Mutational study of a nanobody designed against a peptidase C39 domain-containing protein

The target was a peptidase C39 domain-containing protein from the FCB group, possibly a single domain of it, with the sequence: MVKKFAIKQPKPQAAVIGKPQERIVFGFSELRPYSYVNCHNDSSFFISFFERLKKLSSLDWNTVNTSARHSFGFEKMQADSLTAAAKQHVPVGMTSLMVFRASGDNHVFLGYRDNNVFQVIFIEYNFGDVYFHGKK

The starting binder was a nanobody of 120 residues: QVQLVETGGGLVQAGGSLRLSCAASGNISSINIMGWFRQAPGKQRELVAAINSRGNTYYADSVKGRFTISRDNTKGSVYLQMNSLKPEDTAVYYCAASSEGFRKERDAYWGRGTQVTVSS

Modelled complex:
Amino acid sequence: MVKKFAIKQPKPQAAVIGKPQERIVFGFSELRPYSYVNCHNDSSFFISFFERLKKLSSLDWNTVNTSARHSFGFEKMQADSLTAAAKQHVPVGMTSLMVFRASGDNHVFLGYRDNNVFQVIFIEYNFGDVYFHGKK
Amino acid sequence: QVQLVETGGGLVQAGGSLRLSCAASGNISSINIMGWFRQAPGKQRELVAAINSRGNTYYADSVKGRFTISRDNTKGSVYLQMNSLKPEDTAVYYCAASSEGFRKERDAYWGRGTQVTVSS
């Protein structure tokens, strides 16, 4: 009598199934018309920002979560530490935001993660429109 | 190059007021953010207040409601009105200016500082 041996199927690889779901997608449906709307005659700012988004969109959230702020990572920021003007634009009930570098070393964009989508709330064009980077 | 000169420091009794002024000269068109830092003996320099070219302001929690930062759009000057002064406000106050912010000290121009002493 020959016993039937079931071939164990490999577990679905989290990397295979999860990678399209884990890649960063940027959403702008919650973008506030604040700060970036003051960009007049500075197309190089937006070109640099789009190149940054292009690079970040090639990464997954695991890479971003383990990266340093000066590389591909982010900082967390309390909504209460924003400027008074920017606080008026923060979604109701939001207490913290994630901060990514937008262009060069010092421009930032801010928002929150919803599943694999990063919802952009602010794109800071004039330094100090949204928050002041002082010594902490 | 930008040069910053602070004035208005001095000795004042607790509960009193002082107004600090900072005049910028040189290539001031490149300045976006101006602010005031302070350093008490044995402590790290801390940001007290800042203002950008659009008038957005920041205040440290320890000074909110007592200090007001402002700038003169025509002179390139920044001011710090300090009311209800406390002994813990005693420090050397430094004016700072930057095109992009105060993330690194080398990214900013600094004044020499002005002493503020608050006594009871």
């Amino acid at each position: 009598m020959v016993k039937k041996f079931a071939i164990k199927q490999p577990k679905p690889q989290a990397a295979v199934i999860g990678k399209p779901q884990e890649r960063i997608v940027f959403g702008f449906s919650e973008l506030r018309p604040y700060s970036y709307v003051n960009c007049h005659n500075d197309s190089s700012f937006f070109i640099s920002f789009f190149e940054r988004l292009k690079k970040l969109s090639s990464l997954d959230w695991n890479t971003v979560n383990t990266s340093a702020r000066h590389s591909f990572g982010f900082e967390k920021m309390q909504a209460d530490s924003l400027t008074a003007a920017a606080k008026q634009h923060v979604p109701v009930g939001m207490t913290s935001l994630m901060v990514f570098r937008a262009s060069g070393d010092n421009h930032v964009f801010l928002g929150y993660r919803d599943n694999n989508v990063f919802q952009v709330i602010f794109i800071e064009y004039n330094f100090g429109d949204v928050y002041f980077h002082g010594k902490k | 190059q930008v040069q910053l000169v602070e004035t208005g420091g001095g000795l004042v009794q607790a509960g009193g007021s002082l107004r600090l002024s900072c005049a910028a000269s040189g290539n001031i068109s490149s300045i976006n953010i101006m602010g005031w830092f302070r350093q008490a003996p044995g402590k790290q320099r801390e940001l007290v207040a800042a203002i950008n070219s659009r008038g957005n302001t920041y205040y440290a929690d320890s000074v909110k409601g007592r200090f007001t930062i402002s700038r003169d759009n025509t002179k390139g000057s920044v001011y710090l009105q300090m009311n209800s002064l406390k002994p813990e406000d005693t420090a050397v106050y430094y004016c700072a200016a930057s095109s992009e912010g105060f993330r690194k000290e080398r990214d900013a121009y600094w004044g020499r500082g002005t002493q503020v002493t608050v006594s009871s």

The site lay mostly in loops of the target, taking in Tyr34, Arg69, Thr83, Asp105, Asn106, Asn126 to Asp129 and Phe132 to Lys135, together with the helical residues Asn38 and Ala85. Numbering runs sequentially along each chain and follows no antibody scheme. All structures and binding outcomes described here were computed, not measured. Each round mutated the parent sequence, meaning the best design up to that point. The first parent had no reliably modelled position on the target.

In round 1, the CDR3 mutation F102Y was predicted to be tolerated, ranking about level with the parent sequence, and was not retained. It added a hydroxyl to an aromatic ring, but neither version docked convincingly, so no contacts could be compared.

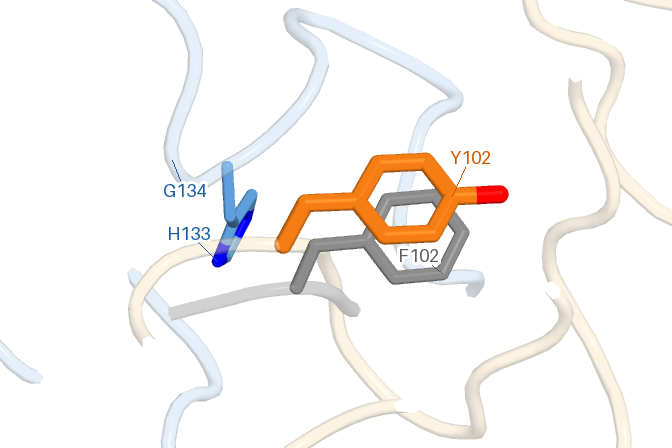
F102Y near target His133 and Gly134, with the old side chain in gray, the new one in orange and target residues in blue, as in all close-ups. These views use one predicted model apiece and draw its polar contacts as dashes; a bond that most other predictions lack is treated as absent in the text.

Round 2 combined N32W in CDR1 with Y58E in CDR2 and ranked lower. A small amide became a bulky ring, and an aromatic residue became an acid. With the binding mode still unresolved, the cost could not be assigned to either.

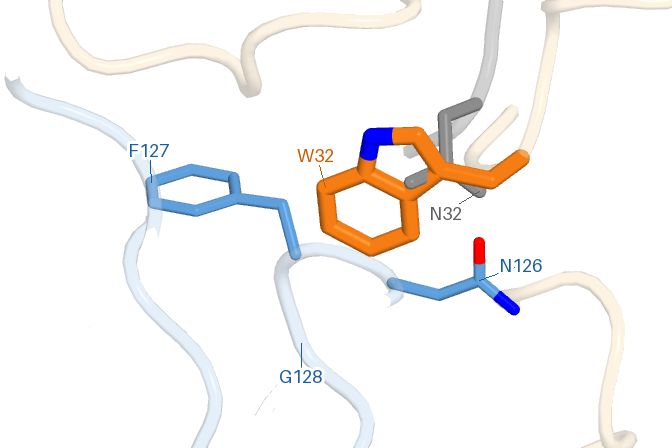
N32W with target Asn126, Phe127 and Gly128.

Y58N alone, in round 3, was computed to be unfavorable. This suggested that a ring served binder position 58 better than a short amide, although there was no dependable complex to show why.

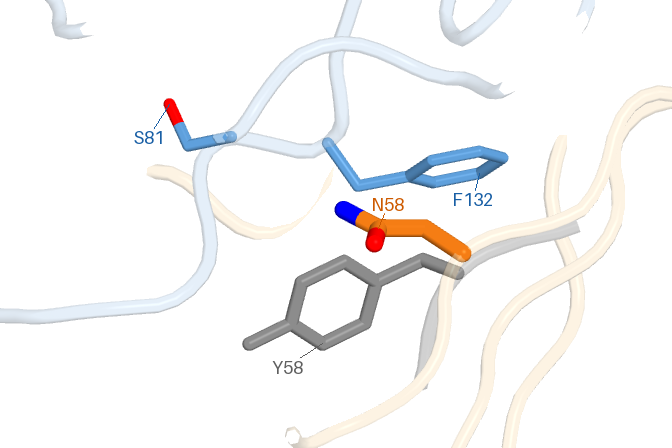
Y58N with target Ser81 and Phe132.

Round 4 paired I33H in CDR1 with R54Y in CDR2, for a predicted loss. The pair put a polar ring in place of a hydrophobic side chain and removed a positive charge. The nanobody's placement remained uncertain, leaving the result unexplained.

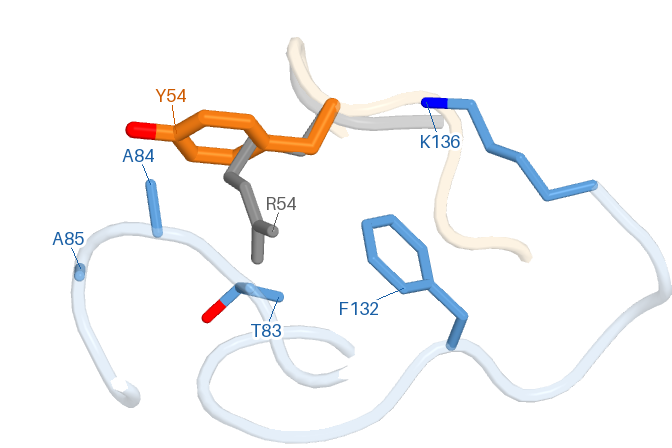
R54Y with target Thr83, Ala84, Ala85, Phe132 and Lys136, the old binder superposed on the new pose.

In round 5, S53I in CDR2 and E100R in CDR3 were together predicted to be advantageous, and the variant became the parent sequence. A well-defined complex appeared for the first time. Binder Ile53 grazed target Asn126, and the backbone of binder Arg100 formed a hydrogen bond with target Asn106. Exchanging an acid for a base near target Asp105 may have relieved repulsion, while isoleucine offered more surface for packing than serine. Neither mutation was tested alone.

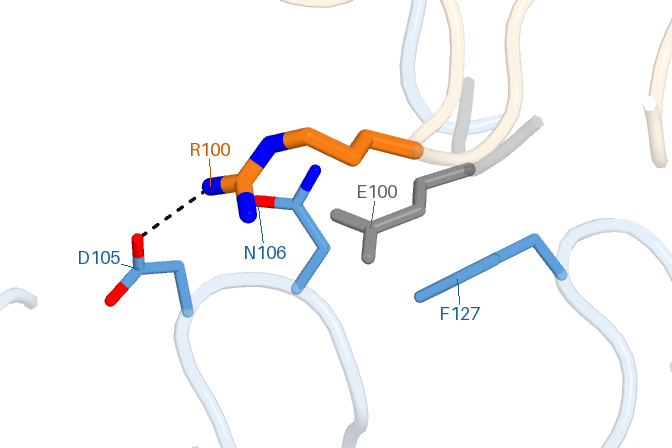
E100R with target Asp105, Asn106 and Phe127.

Round 6 introduced N32V and F102N, which ranked far lower. In the parent, binder Asn32 lay against target Phe127 and hydrogen-bonded to its backbone, while binder Phe102 made glancing contact with target Gly134. Valine has no side-chain group to make that bond, and asparagine lacks the ring. Either could have contributed to the disappearance of a defined binding mode.

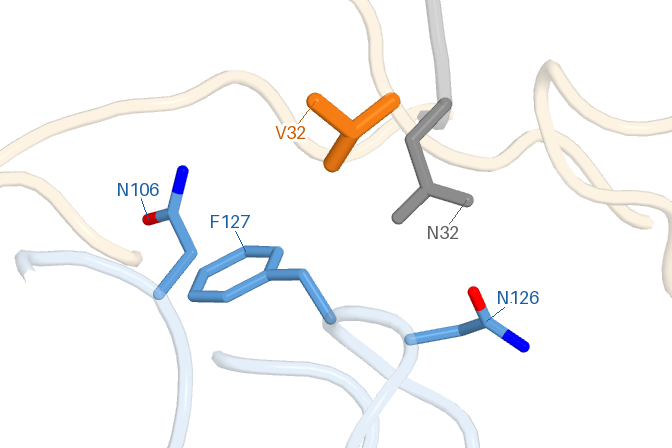
N32V with target Asn106, Asn126 and Phe127.

F102L, in round 7, was predicted to be damaging, and the variant could no longer be placed reliably. Leucine kept the hydrophobic character of binder Phe102 but not its flat ring. Given the neutral result for tyrosine in round 1, an aromatic residue may suit this position, though the slight contact with target Gly134 hardly explained the effect.

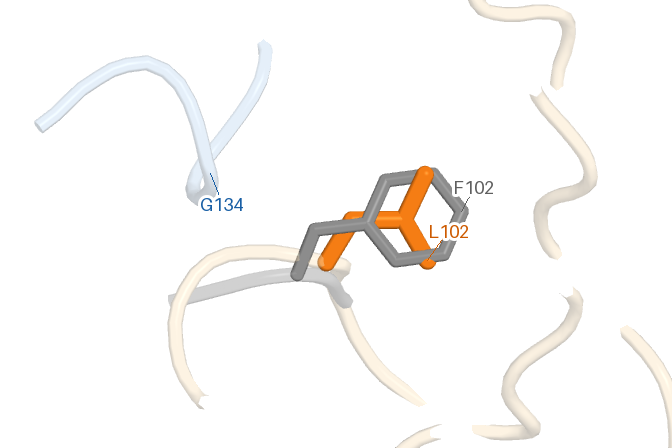
F102L with target Gly134, the variant superposed on the earlier design's pose.

Round 8 brought together N32D, R54D and R100K, with a large predicted loss. In the parent, binder Asn32 bonded to the target Phe127 backbone, Arg54 rested on target Asn38, and Arg100 bonded through its backbone to target Asn106. The variant had no settled orientation. Two new acids may have been poorly suited to a site containing Asp105 and Asp129, but their effects could not be separated from that of the lysine.

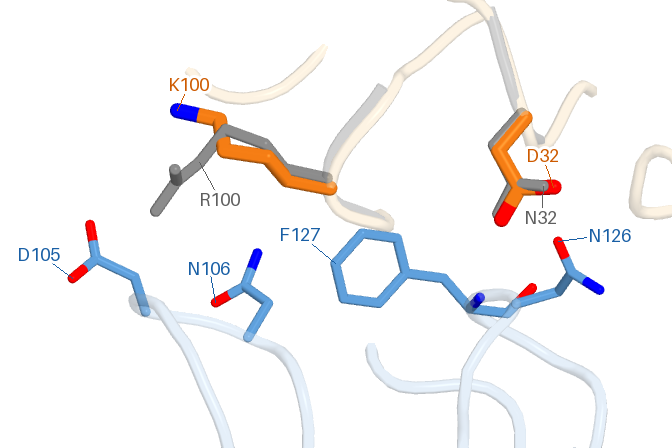
R100K and N32D with target Asp105, Asn106, Asn126 and Phe127, the variant superposed on the earlier design's pose.

N32W and F102Y, combined in round 9, ranked lower. The parent's contacts with target Phe127 and Gly134 gave way to an uncertain model. Tryptophan in place of the hydrogen-bonding amide was the likelier cause, since F102Y had been tolerated before, albeit in a different parent.

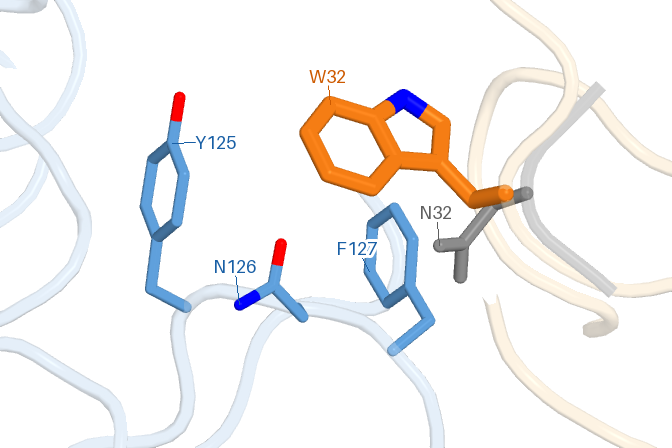
N32W with target Tyr125, Asn126 and Phe127.

Round 10 made R54N and Y58H in CDR2 and K104E in CDR3, a set computed to be favorable and carried forward. Where binder Arg54 had leaned on target Asn38, Asn54 hydrogen-bonded to both Asn126 and Asp129 of the target. A short amide, able to donate and accept, plausibly suited this pair. Binder His58 kept the tyrosine's packing against target Phe132 but not its contact with Lys135, and position 104 had no persistent contact before or after. Elsewhere, the binder's framework residue Leu47 came to rest on Phe132, while binder Asn32 and Asn56 stopped packing against Phe127 and Phe132, respectively. The new hydrogen bonds offered a reasonable explanation, but the gain belonged to the three mutations jointly.

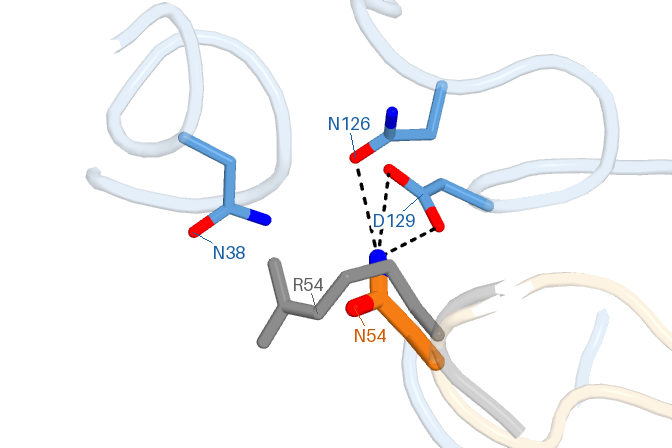
R54N with target Asn38, Asn126 and Asp129.

In round 11, I53Y, G101I and R103Y were predicted to be severely damaging. Binder Ile53 had packed against target Asn126, Gly101 had brushed target Phe127, and Arg103 had sat near the like-charged target Arg69. Removing that possible repulsion did not preserve a recognizable complex. The added bulk at positions 53 and 101 may have crowded the target loop.

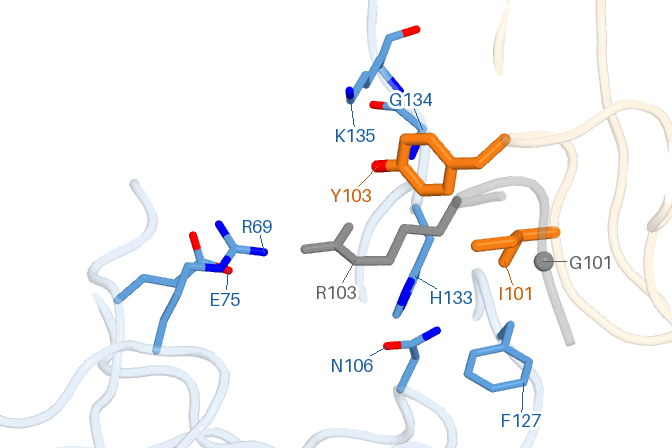
R103Y and G101I with target Arg69, Glu75, Asn106, Phe127 and His133 to Lys135.

The round 12 variant, carrying N56T, G101H and R103F, ranked far lower and did not dock with confidence. In the parent, binder Asn56 in CDR2 contacted target Thr83 and hydrogen-bonded to Asp129, which the shorter, branched threonine might fail to reach. Binder Gly101, beside target Phe127, was again enlarged, and Arg103, near target Arg69, again became aromatic, so several causes were possible.

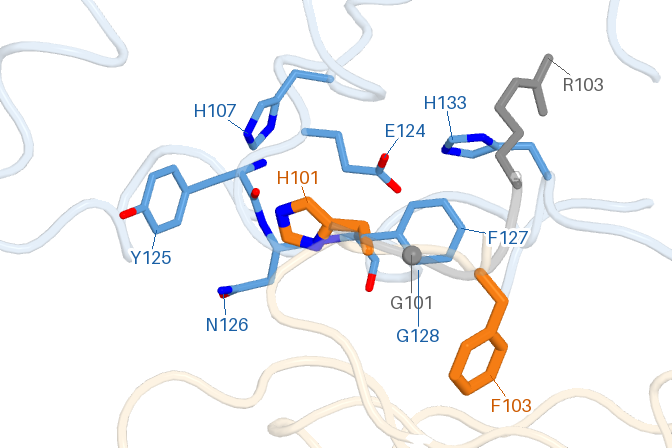
R103F and G101H with target His107, Glu124 to Gly128 and His133, the variant superposed on the earlier design's pose.

Round 13 tested N32Y, H58Y and R103Y, and the predicted loss was large. It removed the binder amide bonded to the target Phe127 backbone, restored tyrosine against target Phe132, and took away the charge near target Arg69. No reliable complex remained. Tyr58 had been compatible with docking earlier, which made the other two mutations the stronger suspects.

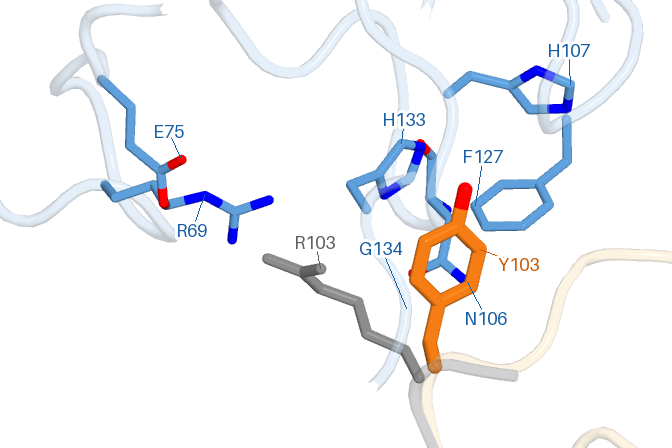
R103Y with target Arg69, Glu75, Asn106, His107, Phe127, His133 and Gly134, the variant superposed on the earlier design's pose.

The single CDR1 mutation I33M, in round 14, gave a large predicted gain and was adopted into the parent sequence. Both isoleucine and methionine packed against target Phe132. The longer, unbranched methionine may have fitted the ring more closely and allowed the neighboring loops to settle. Consistent with that reading, binder Arg100 now lay against target Asp105 and hydrogen-bonded to its backbone.

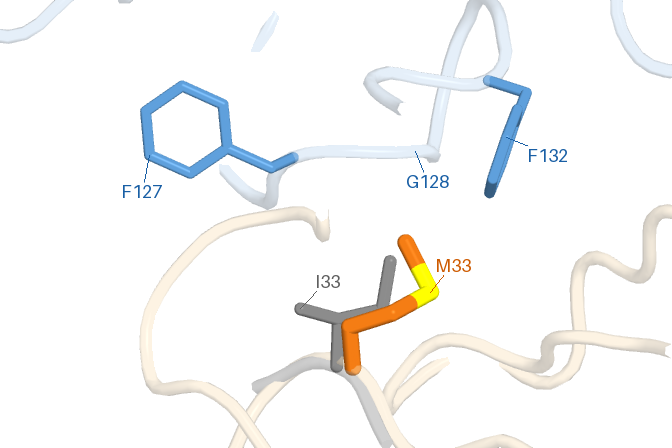
I33M with target Phe127, Gly128 and Phe132.

N32T, N56T and R100I, in round 15, were computed to be strongly unfavorable. All three replaced binder side chains that made hydrogen bonds: Asn32 to the target Phe127 backbone, Asn56 to Asp129, and Arg100 to the Asp105 backbone. Asn56 had also packed on target Thr83 and Asp129, and Arg100 on Asp105 and Phe127. The branched replacements probably could not reproduce this network, and the binding mode became indeterminate.

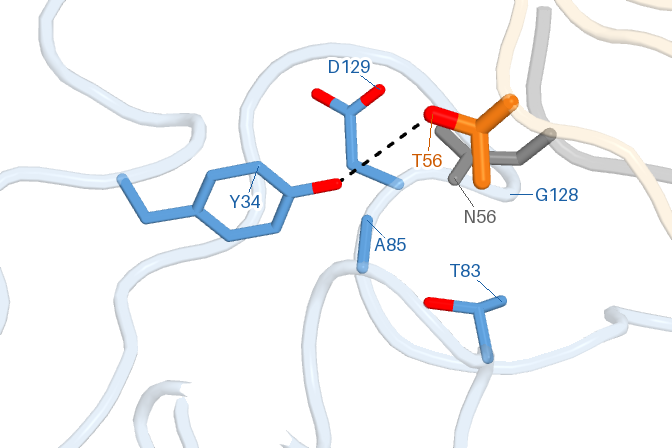
N56T with target Tyr34, Thr83, Ala85, Gly128 and Asp129.

In round 16, N32Q was predicted to be tolerated, leaving the parent sequence in place. The longer amide exchanged the bond to the target Phe127 backbone for one to Asn126, and packed against Phe127. Binder Met33 also reached Phe127, while binder Asn52 and Arg103 gained bonds to the target Gly128 backbone and Tyr131, respectively. Binder Arg100 lost its bond to Asp105, and the changes apparently balanced.

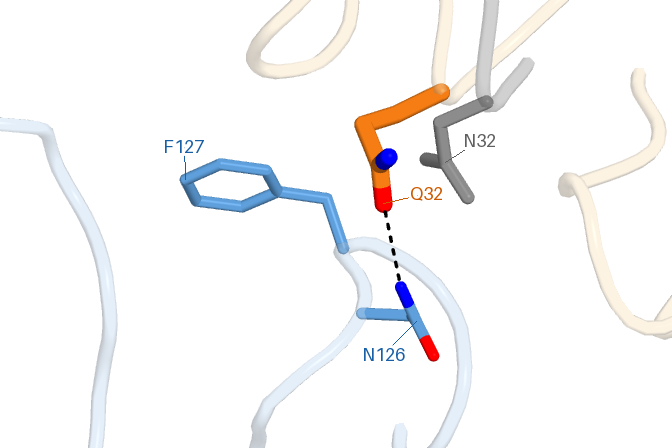
N32Q with target Asn126 and Phe127.

Round 17 combined N32Q with A108I in CDR3, ranked about the same as the parent, and was not retained. Binder Gln32 again bonded to target Asn126 instead of Phe127, and position 108 made no lasting target contact with either side chain. Binder Arg103 gained a salt bridge to target Glu75, while Arg100 again lost its bond to the target Asp105 backbone.

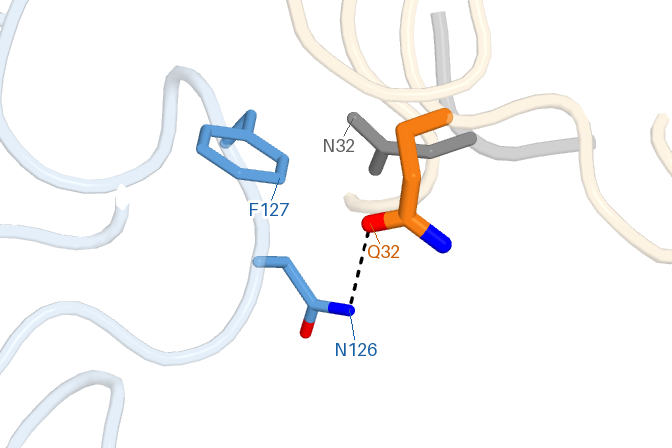
N32Q in the double mutant, with target Asn126 and Phe127.

The best design overall was that of round 14, which carried I33M, S53I, R54N, Y58H, E100R and K104E. It ranked far higher than the start and had a confidently modelled interface. Its sequence was: QVQLVETGGGLVQAGGSLRLSCAASGNISSINMMGWFRQAPGKQRELVAAININGNTHYADSVKGRFTISRDNTKGSVYLQMNSLKPEDTAVYYCAASSRGFREERDAYWGRGTQVTVSS

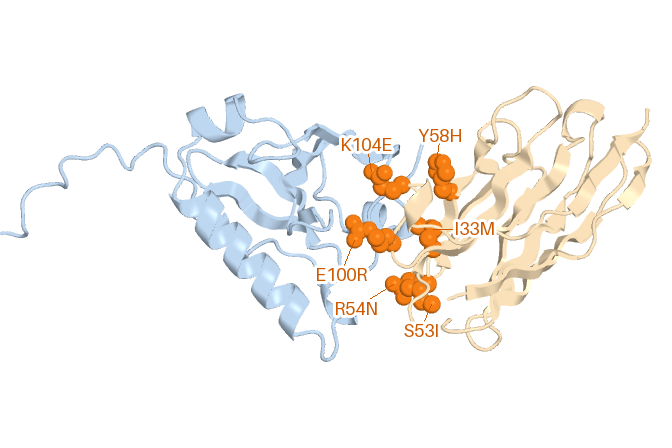
The final complex, with the target in pale blue, the binder in pale orange and side chains that differ from the start as orange spheres.

Taken together, the predictions favored a binder that surrounded target Phe132 with nonpolar surface and met target Asn126 to Asp129 with neutral amides. Binder Met33, Leu47, Ala50 and His58 formed the patch around Phe132, with methionine over isoleucine at 33 the clearest individual preference. Binder Asn32 and Asn52 bonded to the Phe127 backbone, Asn54 to Asn126 and Asp129, and Asn56 to Asp129, while Ile53 packed on Asn126. Glutamine was an acceptable alternative at 32. In CDR3, the favored design placed Arg100 against target Asp105 and Phe127, kept an aromatic residue at 102, whose backbone paired with that of target His133, and formed a salt bridge from binder Glu105 to target Lys135.

The predictions argued against asparagine in place of Tyr58 and leucine in place of Phe102, each tested alone. They also disfavored variants with aromatic, branched or acidic residues at binder position 32, threonine at 56, lysine or isoleucine at 100, a larger residue than glycine at 101, or an aromatic residue in place of Arg103, despite its proximity to target Arg69. These latter cautions are less certain, because each came from mutations made in combination.